Q: Which surface of the target does this binder cover? The target is a UBC core domain-containing protein from Boletales, and the design is a 93-residue minibinder.

Target: MVDPSSVCDASSLNPTTRVALSFEYASLRYNKHCPSGMYITPTPDSVLVWDGVLFVHKGYYAGSVLKFTITFPDKYPDMPPTVRFLTDVFHPLVETRTGLLNLMARFRPWRSTEHRVHDILHFTKALFKVAVLDRINELDVVNKEAFK

Starting binder: GWEEFVRAFLKALSGDVDDEDILKEILSNLRRLGITNVTKKELREILKVIKTFFKDEFAEAAAEDDDEDEDEIAFKLAKEFVKIMVDVLLEAQ

Modelled complex:
């Protein structure tokens, strides 16, 4: 059970990070930068953890409903968030035991003034397209069984 | 008033966020709104972050509608952005 006094403790977070997260969410919610078929909402537990759902309509994963979280570091946007799939995903860039997506396959390096959450979301959605799967670099693979 | 606040905010986003007169004016408006726990250094950092979002959204809005006056687009966007900033800072206080 989480400590109720720590739930939504956004007041202790650096104001710059709080503002950055609010603008990121507004970009997705109100400025239509969220990829189609993908739905993102902050969790009630923390402003640093967002729930996501992806509906896959085509390709090898067609019909899948993929649940994931985005976890932001305290120093966002200076440091990138992490994406963790909660649904069991058999994919070359997703670590089987943790569900962690290898974002370094795309963001080498993360550039705080250029890269946005919607870039991460578009990358995440694109991973399940056949053309993208066929072009995955072996050096980026974290699940070799799925790569085969 | 409010329009002057939005225009000062827009000047910071369009130009140099280090302009002391502009920072002082924005900070004064924040304090008038009851936001008293934000330092000038923190405000500068906040405006730098907001500026990166503003550039992206302004470029997209200007490209999408070539008939609309760019100054009107910028002011309208700045007005939306100042509301978001103020709401976040009030909630944190």
């Amino acid at each position: 059970m989480v400590d109720p006094s720590s739930v939504c403790d956004a007041s202790s977070l650096n104001p710059t990070t709080r503002v950055a997260l609010s603008f990121e969410y507004a970009s997705l919610r109100y400025n239509k930068h969220c990829p189609s078929g993908m739905y993102i909402t902050p969790t009630p537990d923390s402003v640093l953890v967002w729930d996501g759902v992806l509906f896959v309509h085509k390709g090898y994963y067609a019909g899948s409903v993929l649940k994931f979280t985005i976890t932001f570091p305290d120093k966002y946007p200076d440091m990138p968030p992490t994406v963790r799939f909660l649904t069991d995903v058999f994919h070359p860039l997703v670590e089987t035991r943790t569900g962690l997506l290898n974002l370094m396959a795309r963001f080498r390096p993360w550039r705080s003034t250029e890269h946005r959450v919607h870039d991460i979301l578009h990358f995440t959605k694109a991973l399940f397209k056949v053309a993208v799967l066929d072009r995955i670099n072996e050096l980026d693979v974290v699940n070799k069984e799925a790569f085969k | 008033g409010w329009e002057e606040f939005v225009r000062a905010f827009l000047k910071a986003l369009s130009g140099d966020v280090d302009d002391e007169d502009i920072l002082k004016e924005i900070l004064s408006n924040l304090r008038r709104l009851g936001i008293t726990n934000v330092t000038k250094k923190e405000l500068r950092e906040i405006l730098k972050v907001i500026k990166t979002f503003f550039k992206d959204e302004f470029a997209e809005a200007a490209a999408e509608d070539d008939d609309e006056d760019e100054d009107e687009i910028a002011f309208k966007l700045a007005k939306e952005f100042v509301k978001i900033m103020v709401d976040v800072l009030l909630e944190a206080q």

A: It covers one face of a target helix, including P15, T16, R18, V19, A20, F23 and E24, and reaches loop residues N31, H33 and R116. The binder's third and fourth helices lie across this patch. All structures and outcomes here are computed rather than measured, with each mutation's effect inferred from a modelled interface.

Q: What does I50L/F53Y do?

A: Predicted affinity increases. In the binder's third helix, L50 touches target V19 and F23 as isoleucine did. Y53 keeps a ring against target F23 and R116 and adds a hydrogen bond to E24, although binder T52 loses its bonds to target R116. The new hydroxyl may explain the gain, but neither mutation is tested alone. This variant becomes the parent, the design on which further mutations are made.

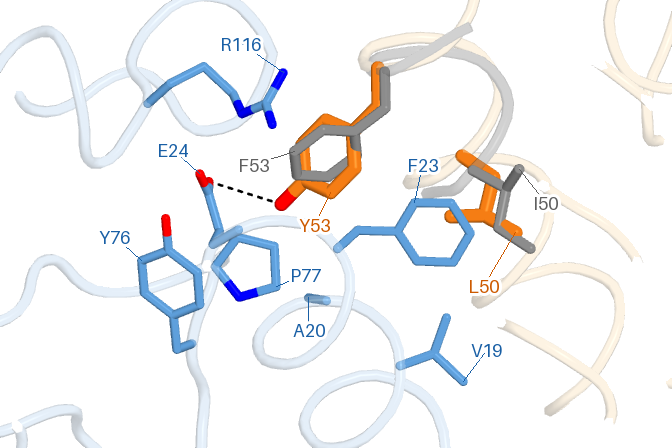
F53Y and I50L near target V19, F23, E24 and R116, with old side chains gray, new ones orange and target residues blue. Here and below, any dashes link polar atoms that lie close in one sampled model; the text follows the consensus of the predictions, so the two can differ.

Q: And Y53Q?

A: The variant is predicted to bind far worse, so the parent stays. Tyrosine rests against target A20, F23 and R116 while bonding to E24, whereas glutamine yields no reliable binding pose. Glutamine can also form hydrogen bonds, which suggests that the missing aromatic ring is the problem.

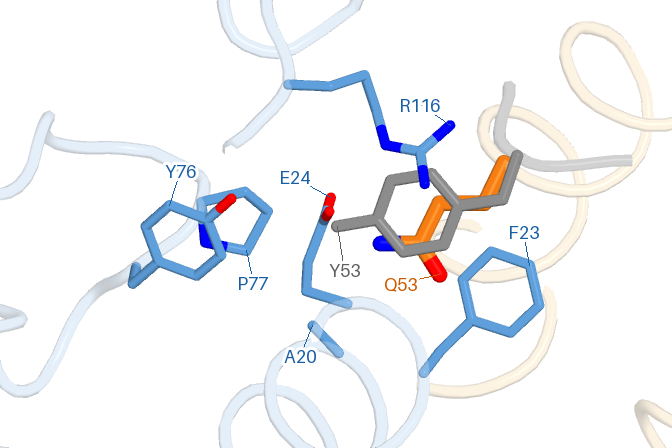
Y53Q beside target A20, F23, E24 and R116.

Q: What about K40L/A61E/A92M?

A: Predicted binding improves, and all three are carried forward. At the end of the fourth helix, A92 meets only target R18, while the longer M92 also reaches P15. Binder L89 loses its packing against target V19. Binder positions 40 and 61 make no consistent target contact before or after, so methionine's reach is a plausible cause, though it is not isolated.

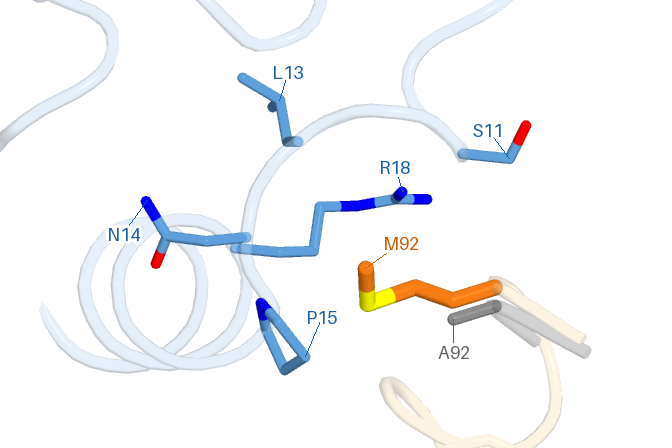
A92M beside target P15 and R18.

Q: How does I46M/V49P/M92H fare?

A: Predicted affinity decreases sharply, and the parent is kept. M46 retains the contacts with target P15, T16 and V19 and adds a backbone hydrogen bond to T16. However, P49 loses target T16, H92 trades target R18 for S11, and binder E42 leaves target P15. Proline lacks the amide hydrogen that a helix uses, so it may disturb the third helix, though the other mutations could share the blame.

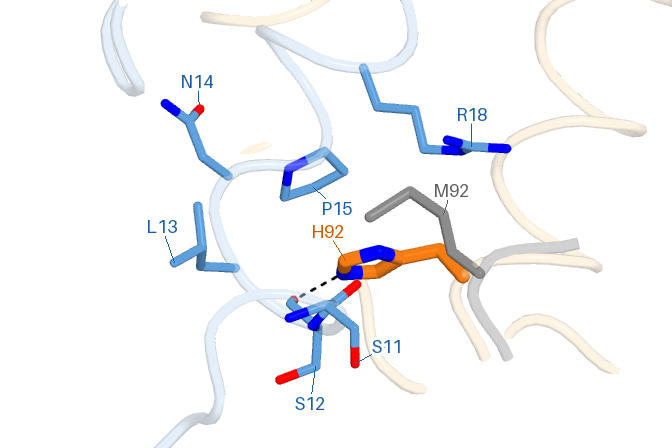
M92H beside target S11, P15 and R18.

Q: What happens with E45N/L89K?

A: Binding is predicted to be much weaker, and the pair is set aside. In the parent, E45 only grazes target T16, and L89 lies at the edge of target P15 and V19. The variant cannot be placed with confidence. A charged lysine beside those nonpolar residues could be costly, but this pair alone cannot separate the two mutations.

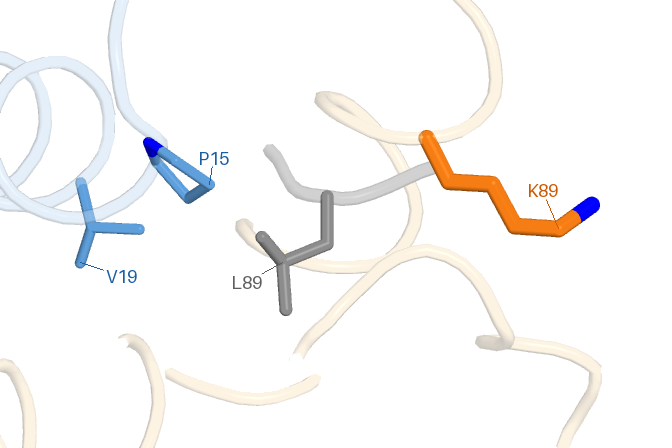
L89K near target P15 and V19, with the variant laid onto the parent's pose.

Q: And Y53Q/D56E/M92F?

A: There is a large decrease in predicted affinity, so none is adopted. The parent has Y53 against target F23 and E24, D56 in a salt bridge with target R116, and M92 on target P15 and R18. The variant has no dependable pose to compare. Y53Q was already very damaging alone, so little can be learned about the other two.

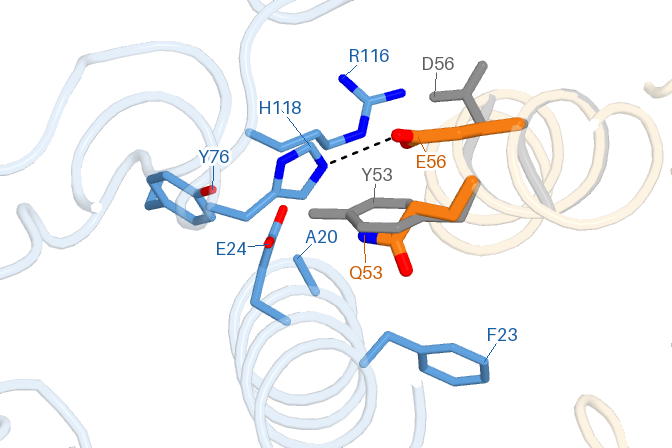
Y53Q and D56E near target F23, E24 and R116.

Q: What does E45N do by itself?

A: It is predicted to bind better and becomes the parent. Where glutamate only brushed target T16, the shorter, neutral asparagine settles against it from the third helix, and binder L89 regains contact with target V19. Closer packing or the removed charge may help. This also points to L89K as the damaging part of the earlier pair.

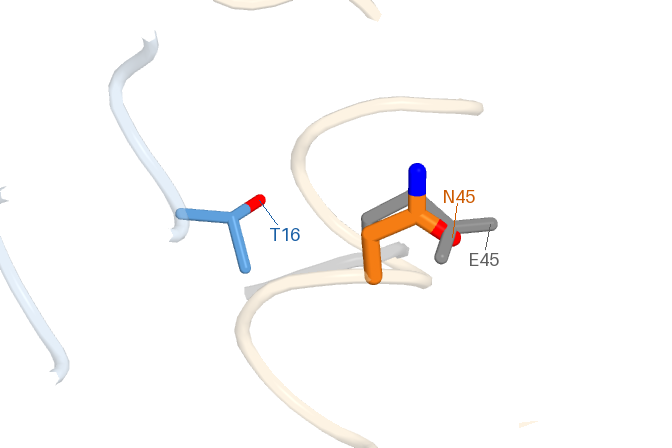
E45N beside target T16.

Q: How about V49T/E57D/F81W?

A: Predicted affinity decreases, leaving the parent in place. V49 sits against target P77, which T49 hardly reaches. Shortening E57 to aspartate loses a hydrogen bond to target N31, while W81 meets target F23 as phenylalanine did. The two loosened contacts on the third helix may account for the decline, though the bulkier ring could contribute.

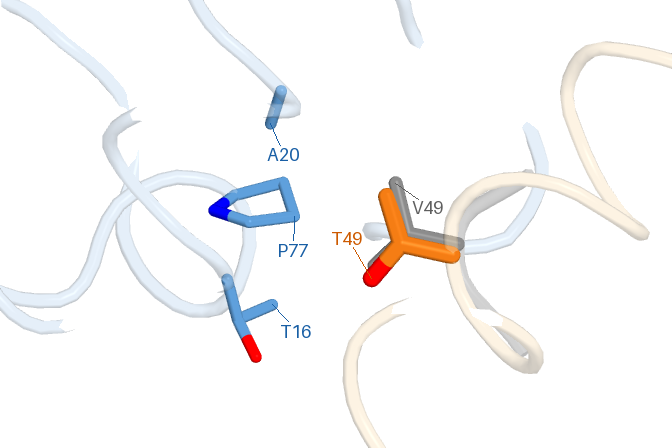
V49T near target T16, A20 and P77.

Q: What comes of T52R/Y53F/M92L?

A: This variant is predicted to bind worse and is dropped. T52 touches target T113, while R52 bonds to that residue's backbone and extends to target E114 and R116, bringing two positive charges close together. F53 loses the hydrogen bond to target E24, and L92 keeps methionine's partners. Repulsion and the lost bond may outweigh the added contacts.

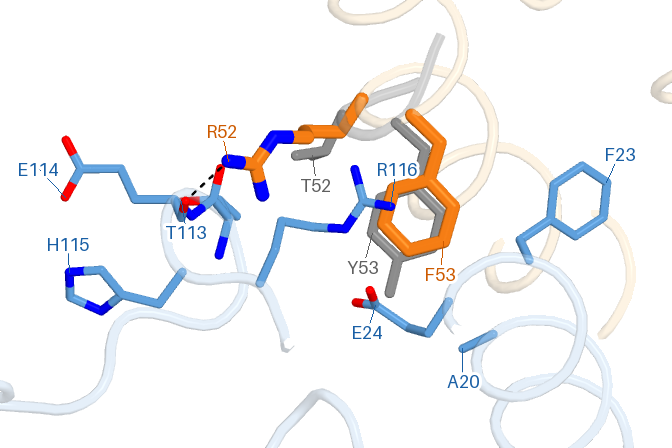
Y53F and T52R near target E24, T113, E114 and R116.

Q: And L50I/F81N/V88T?

A: Predicted affinity rises, making this the parent. In the fourth helix, T88 keeps valine's contacts with target R18 and V19 and adds a hydrogen bond to S22. Threonine resembles valine in shape but carries a hydroxyl, which suits a spot beside serine. I50 still touches target V19 and F23, and N81 still meets target F23.

Elsewhere, binder V49 shifts from target P77 to T16 and A20, and binder T52 regains a backbone bond to target R116, while binder N45 and L89 lose their packing. The bond to S22 is an attractive explanation, but the gain belongs to the three mutations together.

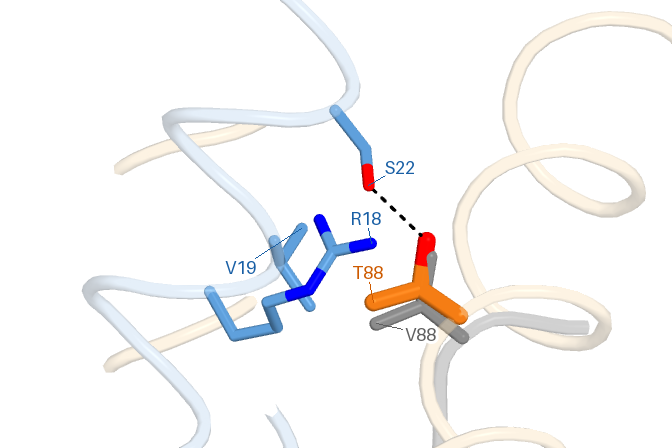
V88T beside target R18, V19 and S22.

Q: What is the effect of E42D/E60A/L89F?

A: Modelled binding is far worse, and the parent stands. There, E42 lies against target P15, E60 hydrogen-bonds to target H33, and L89 skims target P15 and V19. No trustworthy pose emerges for the variant. Alanine cannot make the side-chain bond, aspartate has less reach, and phenylalanine might crowd the interface, but their shares are unknown.

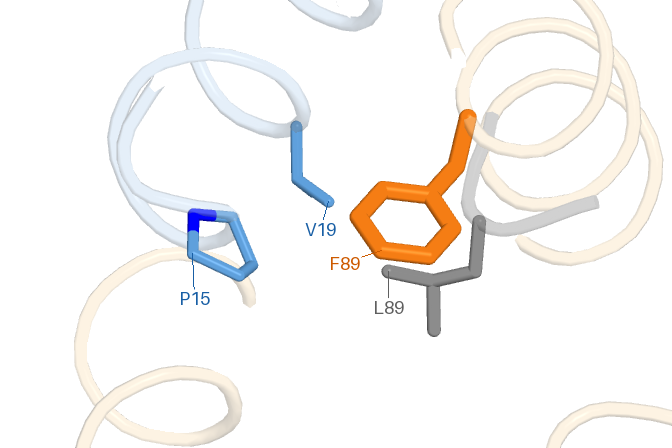
L89F near target P15 and V19, with the variant superimposed on the parent's pose.

Q: How does I84M/M92Y compare?

A: It lowers predicted affinity and is not kept. M84 stays on target F23 but exchanges S22 for A26. Y92 keeps target R18 but leaves P15 for A10 and S11. Binder N45, V49 and L89 gain packing, yet binder T52 loses its hydrogen bonds to target R116, and binder E91 its salt bridge with target R18. The new side chains may shift the binder at the expense of those polar contacts.

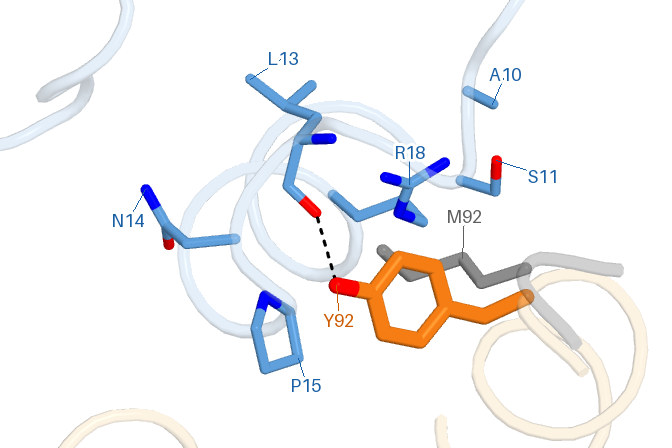
M92Y near target A10, S11, P15 and R18.

Q: What about E42Q/D56N/E91D?

A: Predicted affinity falls steeply, so the parent is unchanged. Its E42 touches target P15, and its D56 and E91 form salt bridges with target R116 and R18, respectively. The variant's placement is too uncertain to read contacts from. D56N removes a charge and E91D shortens a side chain, so these conservative-looking mutations may weaken both bridges.

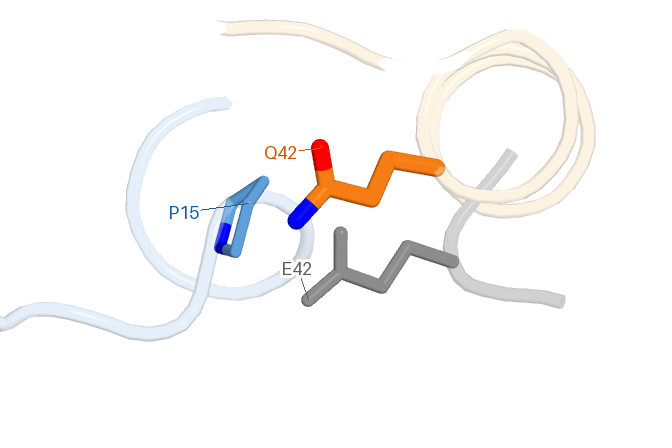
E42Q beside target P15.

Q: And V49F/Y53F?

A: The pair is predicted to bind worse and is discarded. V49 touches target T16 and A20, while F49 leaves T16 and adds target F23 and P77. F53 keeps its ring contacts and gains target S27, but cannot hydrogen-bond to E24. Binder E57 and L89 also gain contacts. Both variants containing Y53F decline, which fits a useful role for the hydroxyl without isolating it.

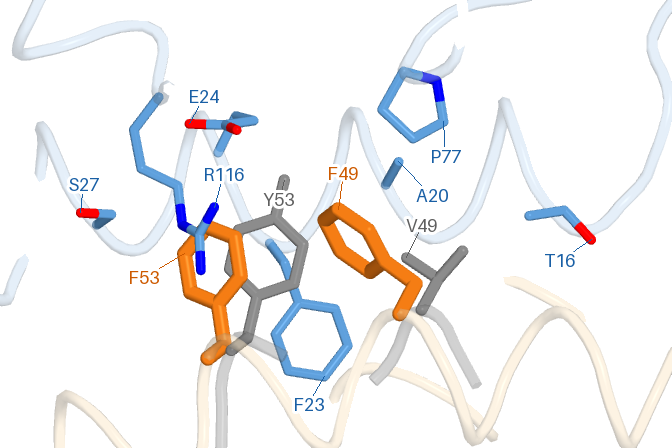
Y53F and V49F near target T16, A20, F23, E24 and P77.

Q: What does D56H/E60D/T88A do?

A: Predicted affinity decreases, and the parent is retained. H56 loses the salt bridge to target R116 and only grazes E114. D60 no longer bonds to target H33, and A88 keeps target R18 and V19 but loses S22. Binder T52 also loses its backbone bond to target R116. Binder L89 returns to target V19, apparently too little to offset these polar losses.

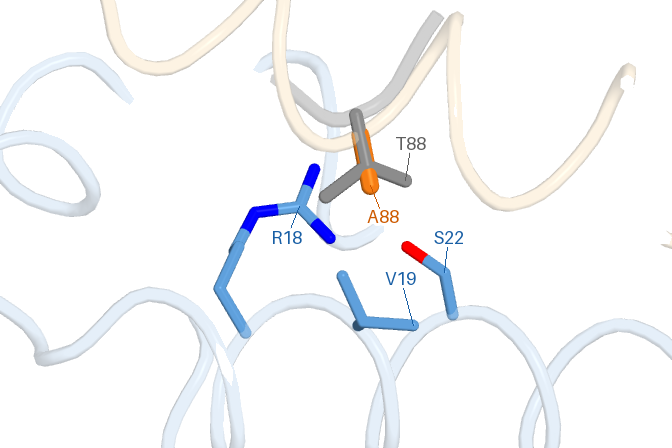
T88A beside target R18, V19 and S22.

Q: Which design is best overall?

A: The parent produced by L50I/F81N/V88T, which has a confidently modelled interface and is predicted to bind far better than the start. Position 50 is back to isoleucine, so the net mutations are K40L/E45N/F53Y/A61E/F81N/V88T/A92M.

Final binder: GWEEFVRAFLKALSGDVDDEDILKEILSNLRRLGITNVTLKELRNILKVIKTYFKDEFAEEAAEDDDEDEDEIAFKLAKENVKIMVDTLLEMQ

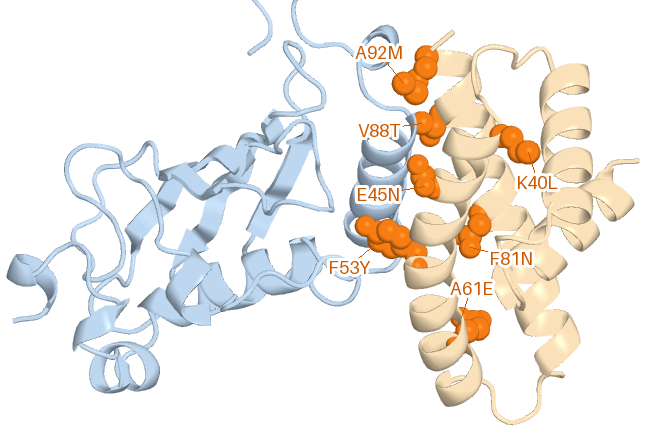
The whole final complex, with the target pale blue, the binder pale orange and side chains that differ from the start as orange spheres.

Q: What does this target want from a binder?

A: The predictions favor a nonpolar center, with binder I46, V49 and I50 covering target P15, T16, V19, A20 and F23. Binder position 53 appears to need an aromatic ring, preferably tyrosine, which also bonds to target E24. Asparagine is favored over glutamate at binder position 45. On the fourth helix, the best design has T88 bonding to target S22 and a flexible M92 reaching target P15 and R18.

Around that center, the predictions favor acidic binder residues: D56 for target R116, E91 for target R18 and E60 for target H33. Binder T52 adds hydrogen bonds to target R116.

The clearest things to avoid in the binder are glutamine at 53 and lysine at 89. Proline within the third helix, arginine at 52, rings at 92, and shortened or neutralized acids at those polar contacts also look unfavorable, though that evidence comes only from combined mutations.